# Fitting a minibinder to a Prevotella anti-anti-sigma factor

This site poses a problem of mixed chemistry. Greasy and aromatic side chains lie among positive charges, hydroxyls and amides, so a binder must cover the oily parts without stranding the polar ones. The target is an anti-anti-sigma factor, or possibly one domain of it, from an unclassified Prevotella, and the binder has 66 residues and two helices. All structures and outcomes here come from computation, not experiment.

Target sequence: MENDFTIRLEGTTLYIYLGYELTSQNAPELQEALQQYRSQNITKMVFDATDLVYISSLGLRVVTYTYRKFGNSPKIEFVNCDKKIHEIFEITGFTNLINFVEDKARKEQSGVTDIKLQRKLNQLHQQQIDYFAANNDVVMYQMKLGQEDDD

Starting binder: SLSPEEEQRAFNRQMKKDNEIELEYLEEIEKELEEEGDDSKETKKFMKFVKNFMALLKVTIKSLEQ

Co-folded model of the target and the binder:
């Protein structure tokens, strides 16, 4: 409840606050809420990631949905994205679809974080990173073998 | 309370489930993009992303089966 997303429309820009985590518990609801804006002229979507500590693969689907299903392919921004969240975006290939922005004033207004919960979410996130990083090495090696005919 | 081993298995099951759901969604997107046949640079870039992410999800799903 306290970590739920919020959505605000200003002009043609949607501002989305993500809270502490984006997972199977809240990502479907966020996707459904965003779907209600598809008929409007949305040119930019700003995801406020200042407090975001964990994003699952189902959370990543929200970005894929936005890029694919909004008719004008709005520009997608992530604000104050944590280094570990950015690493997930890099490993999974999302960095070519979104822009990362720092907002120092917003960062100073970061929400109160339960230290025990934050540490737990960081541990879960590191496990996800470890799985994706190891498997990405396998995928890149396999793709290199399939593309060696260019040499 | 859960042991470390039980916590690891619970994490693996949830991550595998999430990855399977995302893979199915990407498979649908890949099919739609192929049927549309759009050759724009933006669409080709997105299709490459979709295919690379699907490959990662497939390998990761297998690695989570323990």
């Amino acid at each position: 409840m306290e970590n739920d997303f919020t959505i605000r429309l200003e002009g043609t820009t949607l501002y989305i606050y993500l809270g502490y985590e984006l997972t199977s518990q809240n990502a479907p609801e966020l996707q459904e809420a965003l779907q209600q804006y598809r008929s409007q002229n949305i040119t930019k979507m700003v995801f406020d990631a200042t407090d975001l500590v964990y994003i699952s693969s189902l959370g990543l689907r929200v970005v894929t949905y936005t890029y694919r299903k909004f008719g004008n392919s709005p520009k997608i921004e992530f604000v104050n994205c944590d280094k570990k969240i950015h690493e997930i975006f890099e490993i999974t290939g999302f960095t070519n679809l979104i822009n990362f922005v720092e907002d120092k004033a917003r960062k100073e207004q970061s929400g109160v974080t339960d230290i025990k919960l934050q540490r737990k979410l960081n541990q879960l996130h590191q496990q996800q990173i470890d799985y994706f990083a190891a498997n990405n090495d396998v995928v890149m090696y396999q793709m290199k073998l399939g593309q060696e005919d260019d040499d | 309370s859960l042991s470390p081993e039980e916590e690891q298995r619970a994490f693996n099951r949830q991550m595998k489930k999430d990855n399977e759901i995302e893979l199915e969604y990407l498979e649908e997107i890949e099919k739609e993009l192929e049927e549309e046949g759009d050759d724009s640079k933006e669409t080709k870039k997105f299709m490459k992303f979709v295919k690379n992410f699907m490959a990662l999800l497939k390998v990761t799903i297998k690695s989570l089966e323990q």

Every swap is in the binder. Each mutant is made from the running best, initially the starting binder, and replaces it only if predicted to be better.

## E22R/F49V/S63T

Problem: Is the E22R/F49V/S63T version predicted to be a better binder than the running best?

Solution: No, a far poorer one, with no reliable placement on the target. In the starting binder, Glu22 lies against target Arg61, Phe49 covers target Gly93, Phe94 and Leu97, and Ser63 hydrogen-bonds to target Asn135. Charge repulsion at 22 and lost bulk at 49 are plausible causes, but the swaps cannot be separated.

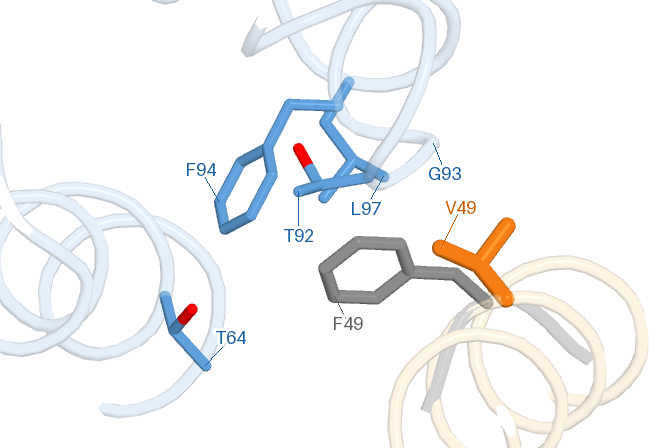
F49V overlaid on the earlier pose near target Gly93, Phe94 and Leu97, with the old side chain gray, the new one orange and target residues blue. Each close-up shows one of several predicted models, with close polar atoms joined by dashes; some don't hold up in repeat predictions, and the text doesn't count them.

## F53M

Problem: Does F53M weaken predicted binding?

Solution: Yes, greatly. Phe53, in helix 2, rests on target Thr92 and Phe94. With flexible methionine replacing the ring, the model settles on no trustworthy complex, leaving no new contacts to explain the loss.

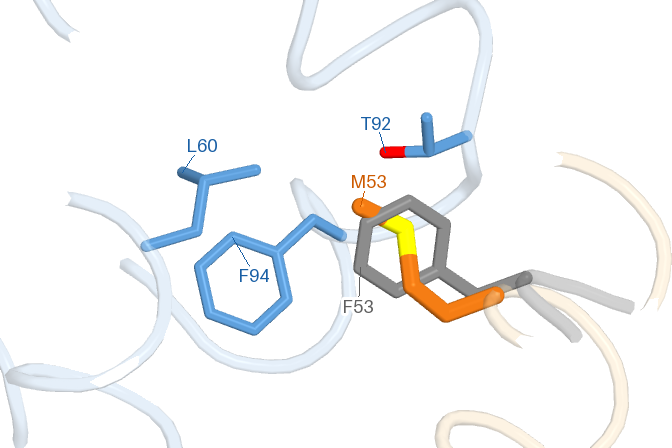
F53M beside target Leu60, Thr92 and Phe94.

## F46Y

Problem: Is complex formation predicted to be favoured or disfavoured by F46Y?

Solution: Disfavoured. Either ring sits against target Tyr67, Arg68 and Leu97. Elsewhere, binder Phe49 gains target Thr64, while binder Leu56 loses target Ile91. The added hydroxyl finds no hydrogen-bond partner on the target, which may be the cost.

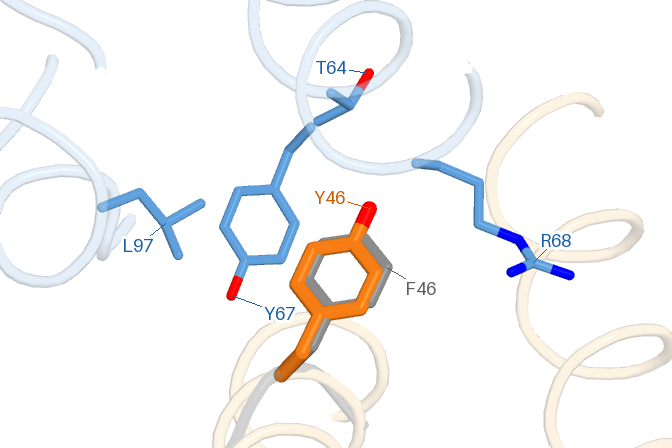
F46Y beside target Tyr67, Arg68 and Leu97.

## D18E/E22R/L57A

Problem: Should the D18E/E22R/L57A version bind better than the running best, according to the model?

Solution: No, far worse, and its position is uncertain. Before the swaps, binder Asp18 meets target Leu58, and binder Leu57 grazes target Ser57 and Phe132. E22R again puts a positive charge where the binder faces target Arg61, making it a suspect, though it is never tested alone.

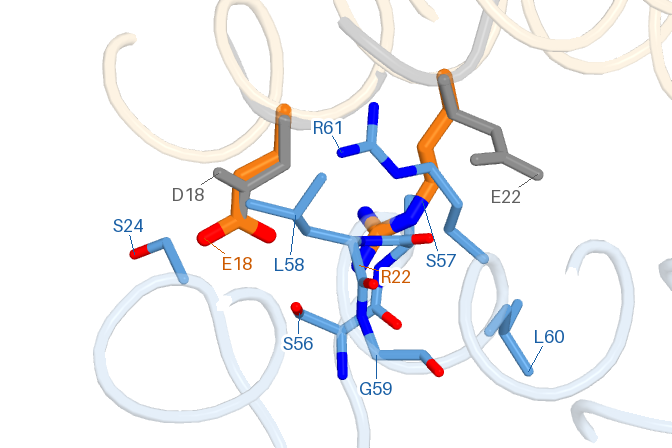
E22R and D18E overlaid on the earlier pose near target Ser57, Leu58 and Arg61.

## F11L/Y25F/E32S

Problem: Does F11L/Y25F/E32S make this a weaker binder in the model?

Solution: Yes, weaker. In helix 1, Phe11 spans target Leu124, Gln127, Gln128 and Tyr131, whereas leucine reaches only Leu124. Ser32 trades the glutamate's salt bridges with target Arg68 and Lys69 for a hydrogen bond to Arg68. Phe25 keeps target Arg61 and Thr64 and adds Tyr65. The losses at 11 and 32 probably outweigh that gain.

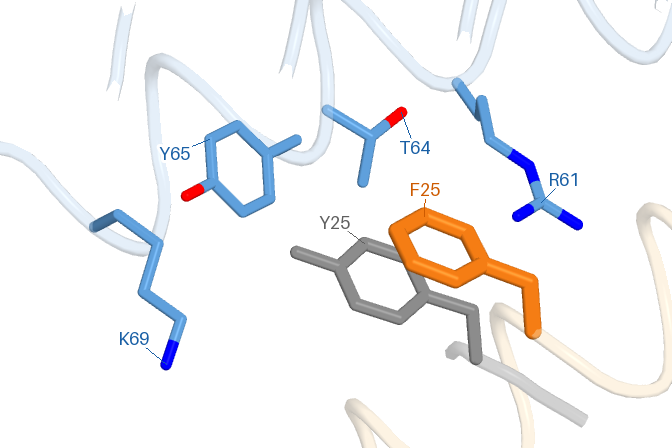
Y25F beside target Arg61, Thr64 and Tyr65.

## N19S/E22Y/F49W

Problem: Does the model favour or disfavour complex formation with N19S/E22Y/F49W?

Solution: It favours it, and this mutant becomes the running best. Ser19 preserves the hydrogen bond to target Ser57. Where glutamate met only target Arg61, Tyr22 also lies against target Ser57, Leu60 and Thr64, hydrogen-bonding to Thr64 and the Leu60 backbone. Trp49 keeps the phenylalanine's partners, adds target Thr64 and hydrogen-bonds to the backbone of target Thr92. Large rings bearing polar groups seem to suit this mixed surface, although no single swap can take the credit.

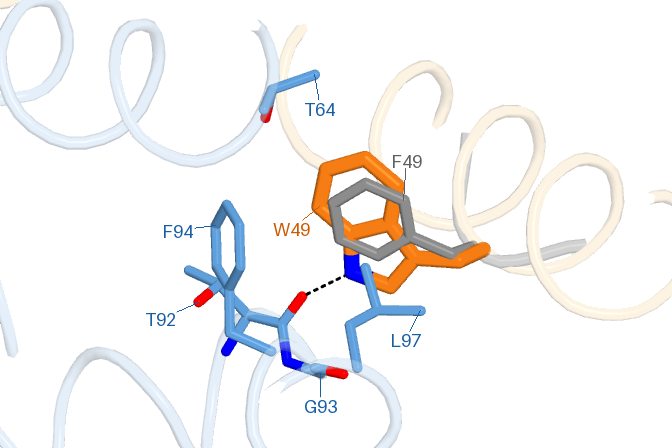
F49W beside target Thr64, Thr92, Gly93, Phe94 and Leu97.

## F46Y

Problem: Is the F46Y version of this new running best predicted to be a better binder?

Solution: No, a much poorer one. The ring keeps target Tyr67, Arg68 and Leu97, and its hydroxyl again has no target partner. Binder Lys45 loses its hydrogen bond to the backbone of target Asn96, while binder Glu32 gains a salt bridge with target Lys69. These shifts do little to explain so large a drop.

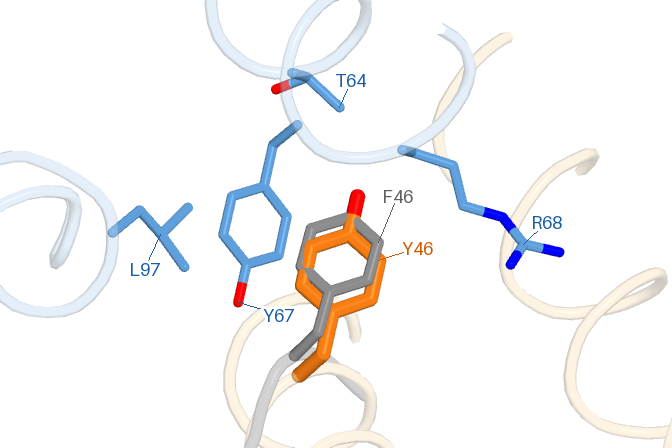
F46Y with target Thr64, Tyr67, Arg68 and Leu97.

## I21R

Problem: Is I21R expected to weaken binding?

Solution: Yes. Arg21, in helix 1, still contacts target Leu58 as isoleucine does, but brings its positive charge close to target Arg61. Repulsion probably outweighs new polar contacts elsewhere, such as a hydrogen bond from binder Asp18 to target Ser56.

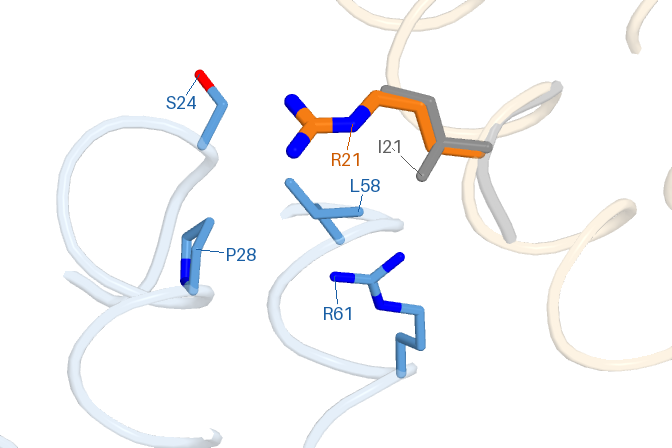
I21R beside target Leu58 and Arg61.

## Y25G

Problem: Is computed complex formation favoured or disfavoured by Y25G?

Solution: Favoured, so Gly25 is carried forward. Tyr25 covers target Arg61, Thr64 and Tyr65, whereas glycine merely brushes Tyr65. However, binder Ile21 now reaches target Arg61, Ile29 reaches target Tyr65, and Glu32 pairs with target Lys69. Removing the ring may let helix 1 settle more snugly, despite glycine's usual cost to a helix.

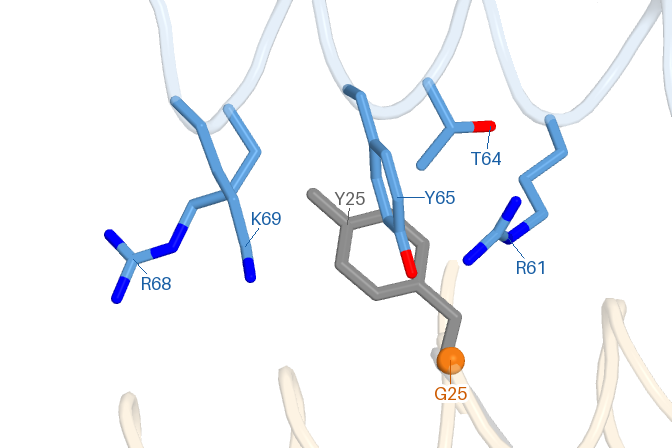
Y25G beside target Arg61, Thr64 and Tyr65.

## F46A

Problem: Is the F46A version a better binder than the running best in the model?

Solution: No, it is far poorer, with no dependable binding geometry. A methyl group cannot fill the space that Phe46 occupies against target Tyr67, Arg68 and Leu97. Taken with the tyrosine results, this suggests the position needs nonpolar bulk.

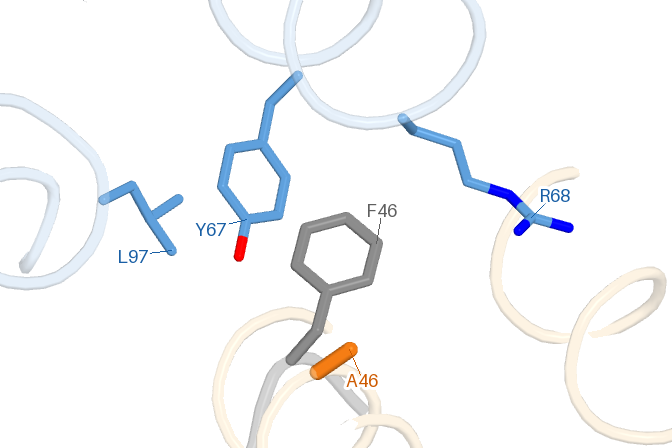
F46A overlaid on the earlier pose near target Tyr67, Arg68 and Leu97.

## Y22Q

Problem: Does Y22Q make this a weaker binder, as modelled?

Solution: Yes, much weaker. Gln22 touches target Arg61 and hydrogen-bonds to the backbone of target Ser57, but gives up the tyrosine's packing and hydrogen bonds at target Leu60 and Thr64. Binder Ile21 and Ile29 lose contacts too. This isolated swap supports Tyr22 as an anchor that polarity alone cannot replace.

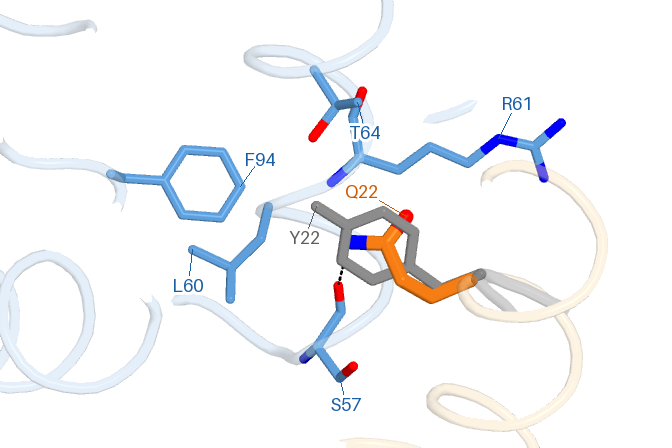
Y22Q beside target Ser57, Leu60, Arg61 and Thr64.

## Q14L

Problem: Is Q14L predicted to favour or disfavour the complex?

Solution: It strongly disfavours it. Gln14, in helix 1, hydrogen-bonds to Ser24 in a target loop. Leucine cannot do so and makes no lasting contact, while binder Ile21 slips off target Arg61. The amide may help position the helix.

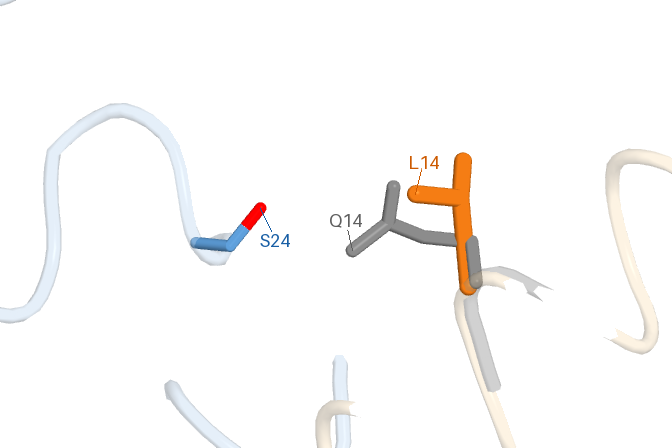
Q14L near target Ser24.

## K51R

Problem: Is the K51R version expected to bind better than the running best?

Solution: No, they are on par, and Lys51 stays. Neither side chain has a persistent target contact from this helix 2 position, and the charge is conserved.

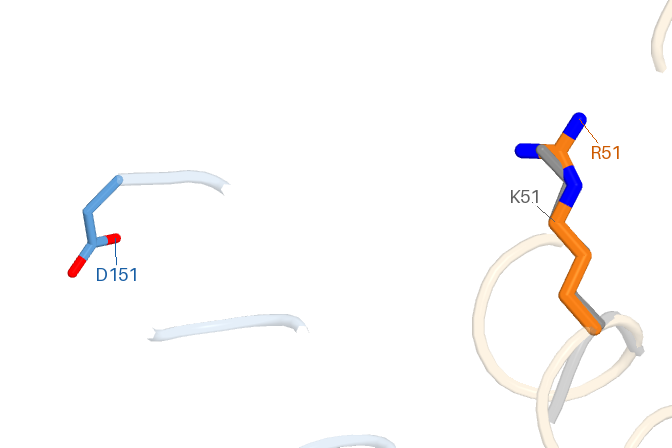
K51R shown with target Asp151.

## L56H

Problem: Does L56H weaken modelled binding?

Solution: Yes, by a wide margin. Leu56, in helix 2, nestles among target Thr92, Phe132, Asn135 and Asn136. Histidine hydrogen-bonds to the Phe132 backbone and reaches target Val139, but leaves Thr92 and Asn135. Binder Trp49 also loses its hydrogen bond to the backbone of target Gly93. A flat, polar ring apparently fits worse than a branched hydrocarbon.

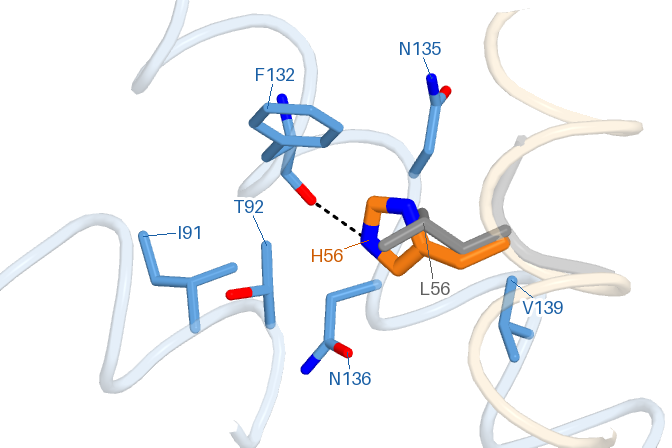
L56H beside target Thr92, Phe132, Asn135, Asn136 and Val139.

## N12V/K45T/N52K

Problem: Is complex formation favoured or disfavoured by N12V/K45T/N52K in the prediction?

Solution: Disfavoured. Val12 cannot keep the asparagine's hydrogen bond to target Tyr131, and Thr45 loses the lysine's faint contact with target Asn96. Lys52 skims several residues, whereas Asn52 sits firmly against target Met143. Any of these could contribute.

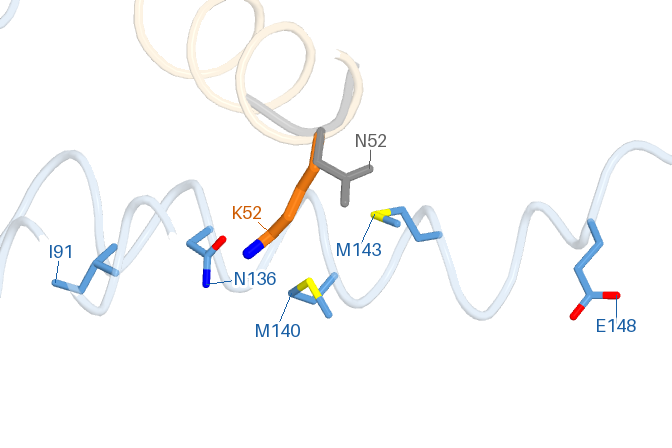
N52K near target Ile91, Asn136, Met140 and Met143.

## Q14L/I21M/E28P

Problem: Is the Q14L/I21M/E28P version predicted to be a better binder than the running best?

Solution: No, a far poorer one, which the model cannot place convincingly. Q14L is already costly alone. I21M alters the side chain lying on target Leu58 and Arg61, and E28P puts a helix-breaking proline into helix 1, where glutamate just reaches target Lys69. Their separate effects are unknown.

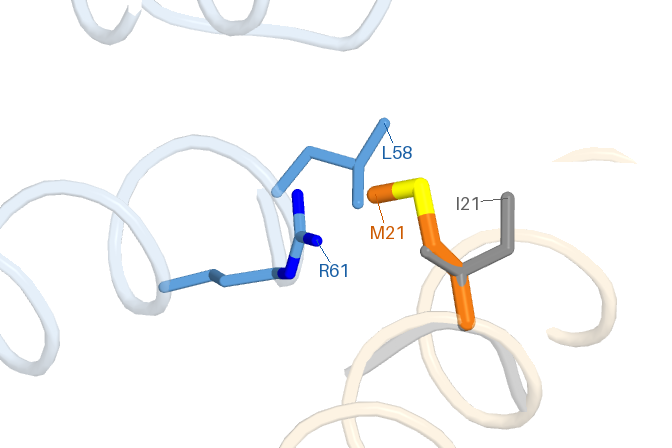
I21M overlaid on the earlier pose near target Leu58 and Arg61.

## I29Y

Problem: Does I29Y make this a weaker binder by prediction?

Solution: Yes, far weaker. Ile29 fits against target Tyr65 and Arg68. Tyrosine keeps Arg68 and reaches target Thr64 and Lys69, but leaves Tyr65, and in helix 2 binder Leu57 loses target Phe132. The larger ring may shift the binder, though the contacts only partly explain the drop.

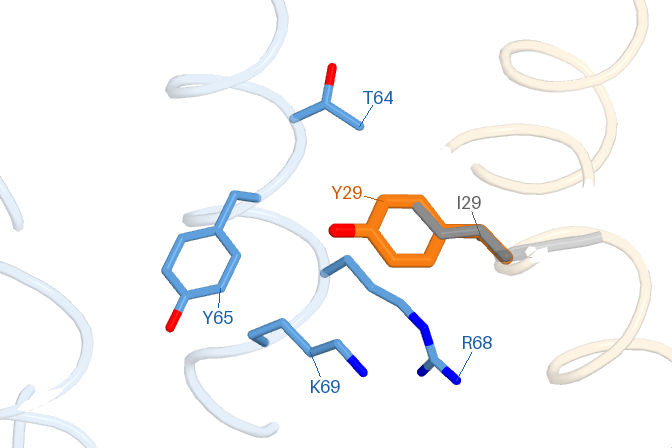
I29Y beside target Thr64, Tyr65, Arg68 and Lys69.

## F53M

Problem: On the current running best, is F53M predicted to favour or disfavour complex formation?

Solution: It favours it, and Met53 is carried forward. Methionine keeps target Thr92 and gives up Phe94, so the contacts do not explain the gain. The same swap fares far worse in the starting binder. Perhaps a flexible side chain suits this position only once the larger Trp49 sits one helical turn away, but the two backgrounds also differ at 19, 22 and 25.

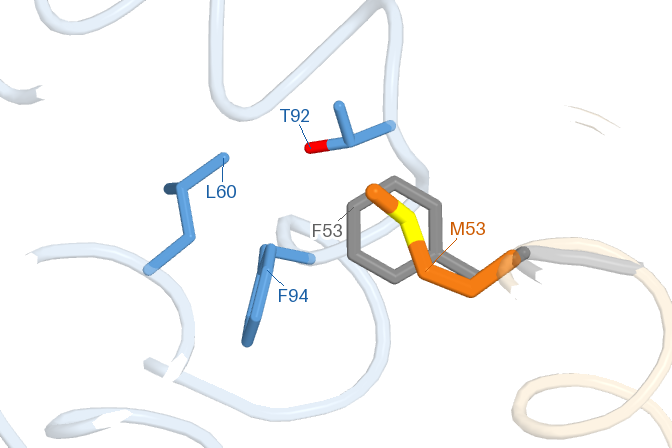
F53M with target Leu60, Thr92 and Phe94.

## M15F

Problem: Is the M15F version a better binder than the running best, as computed?

Solution: No, they are about level, and Met15 stays. Both side chains reach from helix 1 to target Gln128, Tyr131 and Phe132, suggesting that either hydrophobic shape serves.

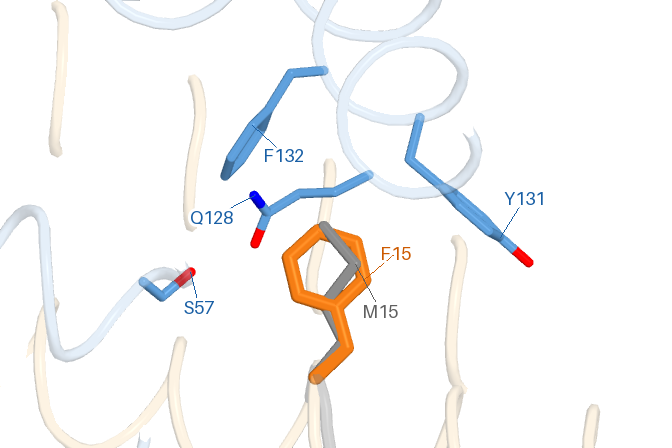
M15F beside target Gln128, Tyr131 and Phe132.

## What this target wants from a binder

The best design overall carries N19S/E22Y/Y25G/F49W/F53M. It is predicted to bind far better than the starting binder, with a confidently modelled interface.

Final binder: SLSPEEEQRAFNRQMKKDSEIYLEGLEEIEKELEEEGDDSKETKKFMKWVKNMMALLKVTIKSLEQ

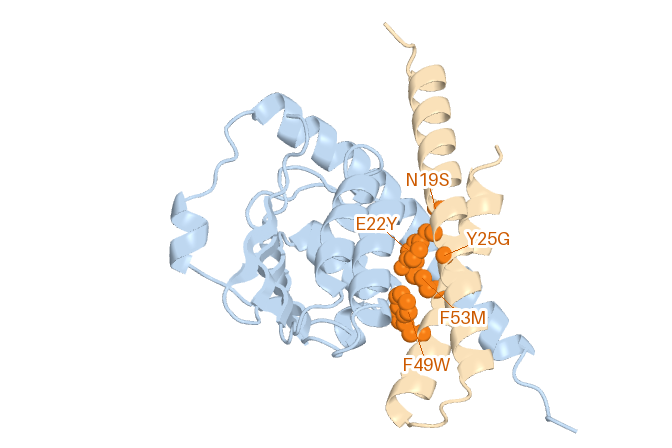
The final complex, with the target pale blue, the binder pale orange and side chains that differ from the start as orange spheres.

On binder helix 1, the predictions favour tyrosine at 22, to cover and hydrogen-bond the surface around target Thr64, along with glycine at 25 and isoleucine at 21 and 29. They prefer glutamine to leucine at 14, although its hydrogen bond to target Ser24 is not evident in the final model. Phe11 and a sizeable hydrophobic residue at 15 cover the region of target Tyr131, while Glu32 and Glu36 pair with target Arg68.

On helix 2, they favour phenylalanine at 46 against target Tyr67 and Leu97, and leucine at 56 against target Phe132. Tryptophan at 49, though never tested alone, combines packing with hydrogen bonds to the target backbone at Thr92 and Gly93. Methionine at 53 is favoured only in the remodelled interface. Binder Thr60 and Ser63 supply hydrogen bonds to target Asn135.

The predictions argue against positive charge near target Arg61, shrinking the ring at 46 or adding a hydroxyl to it, glutamine at 22, tyrosine at 29 and histidine at 56.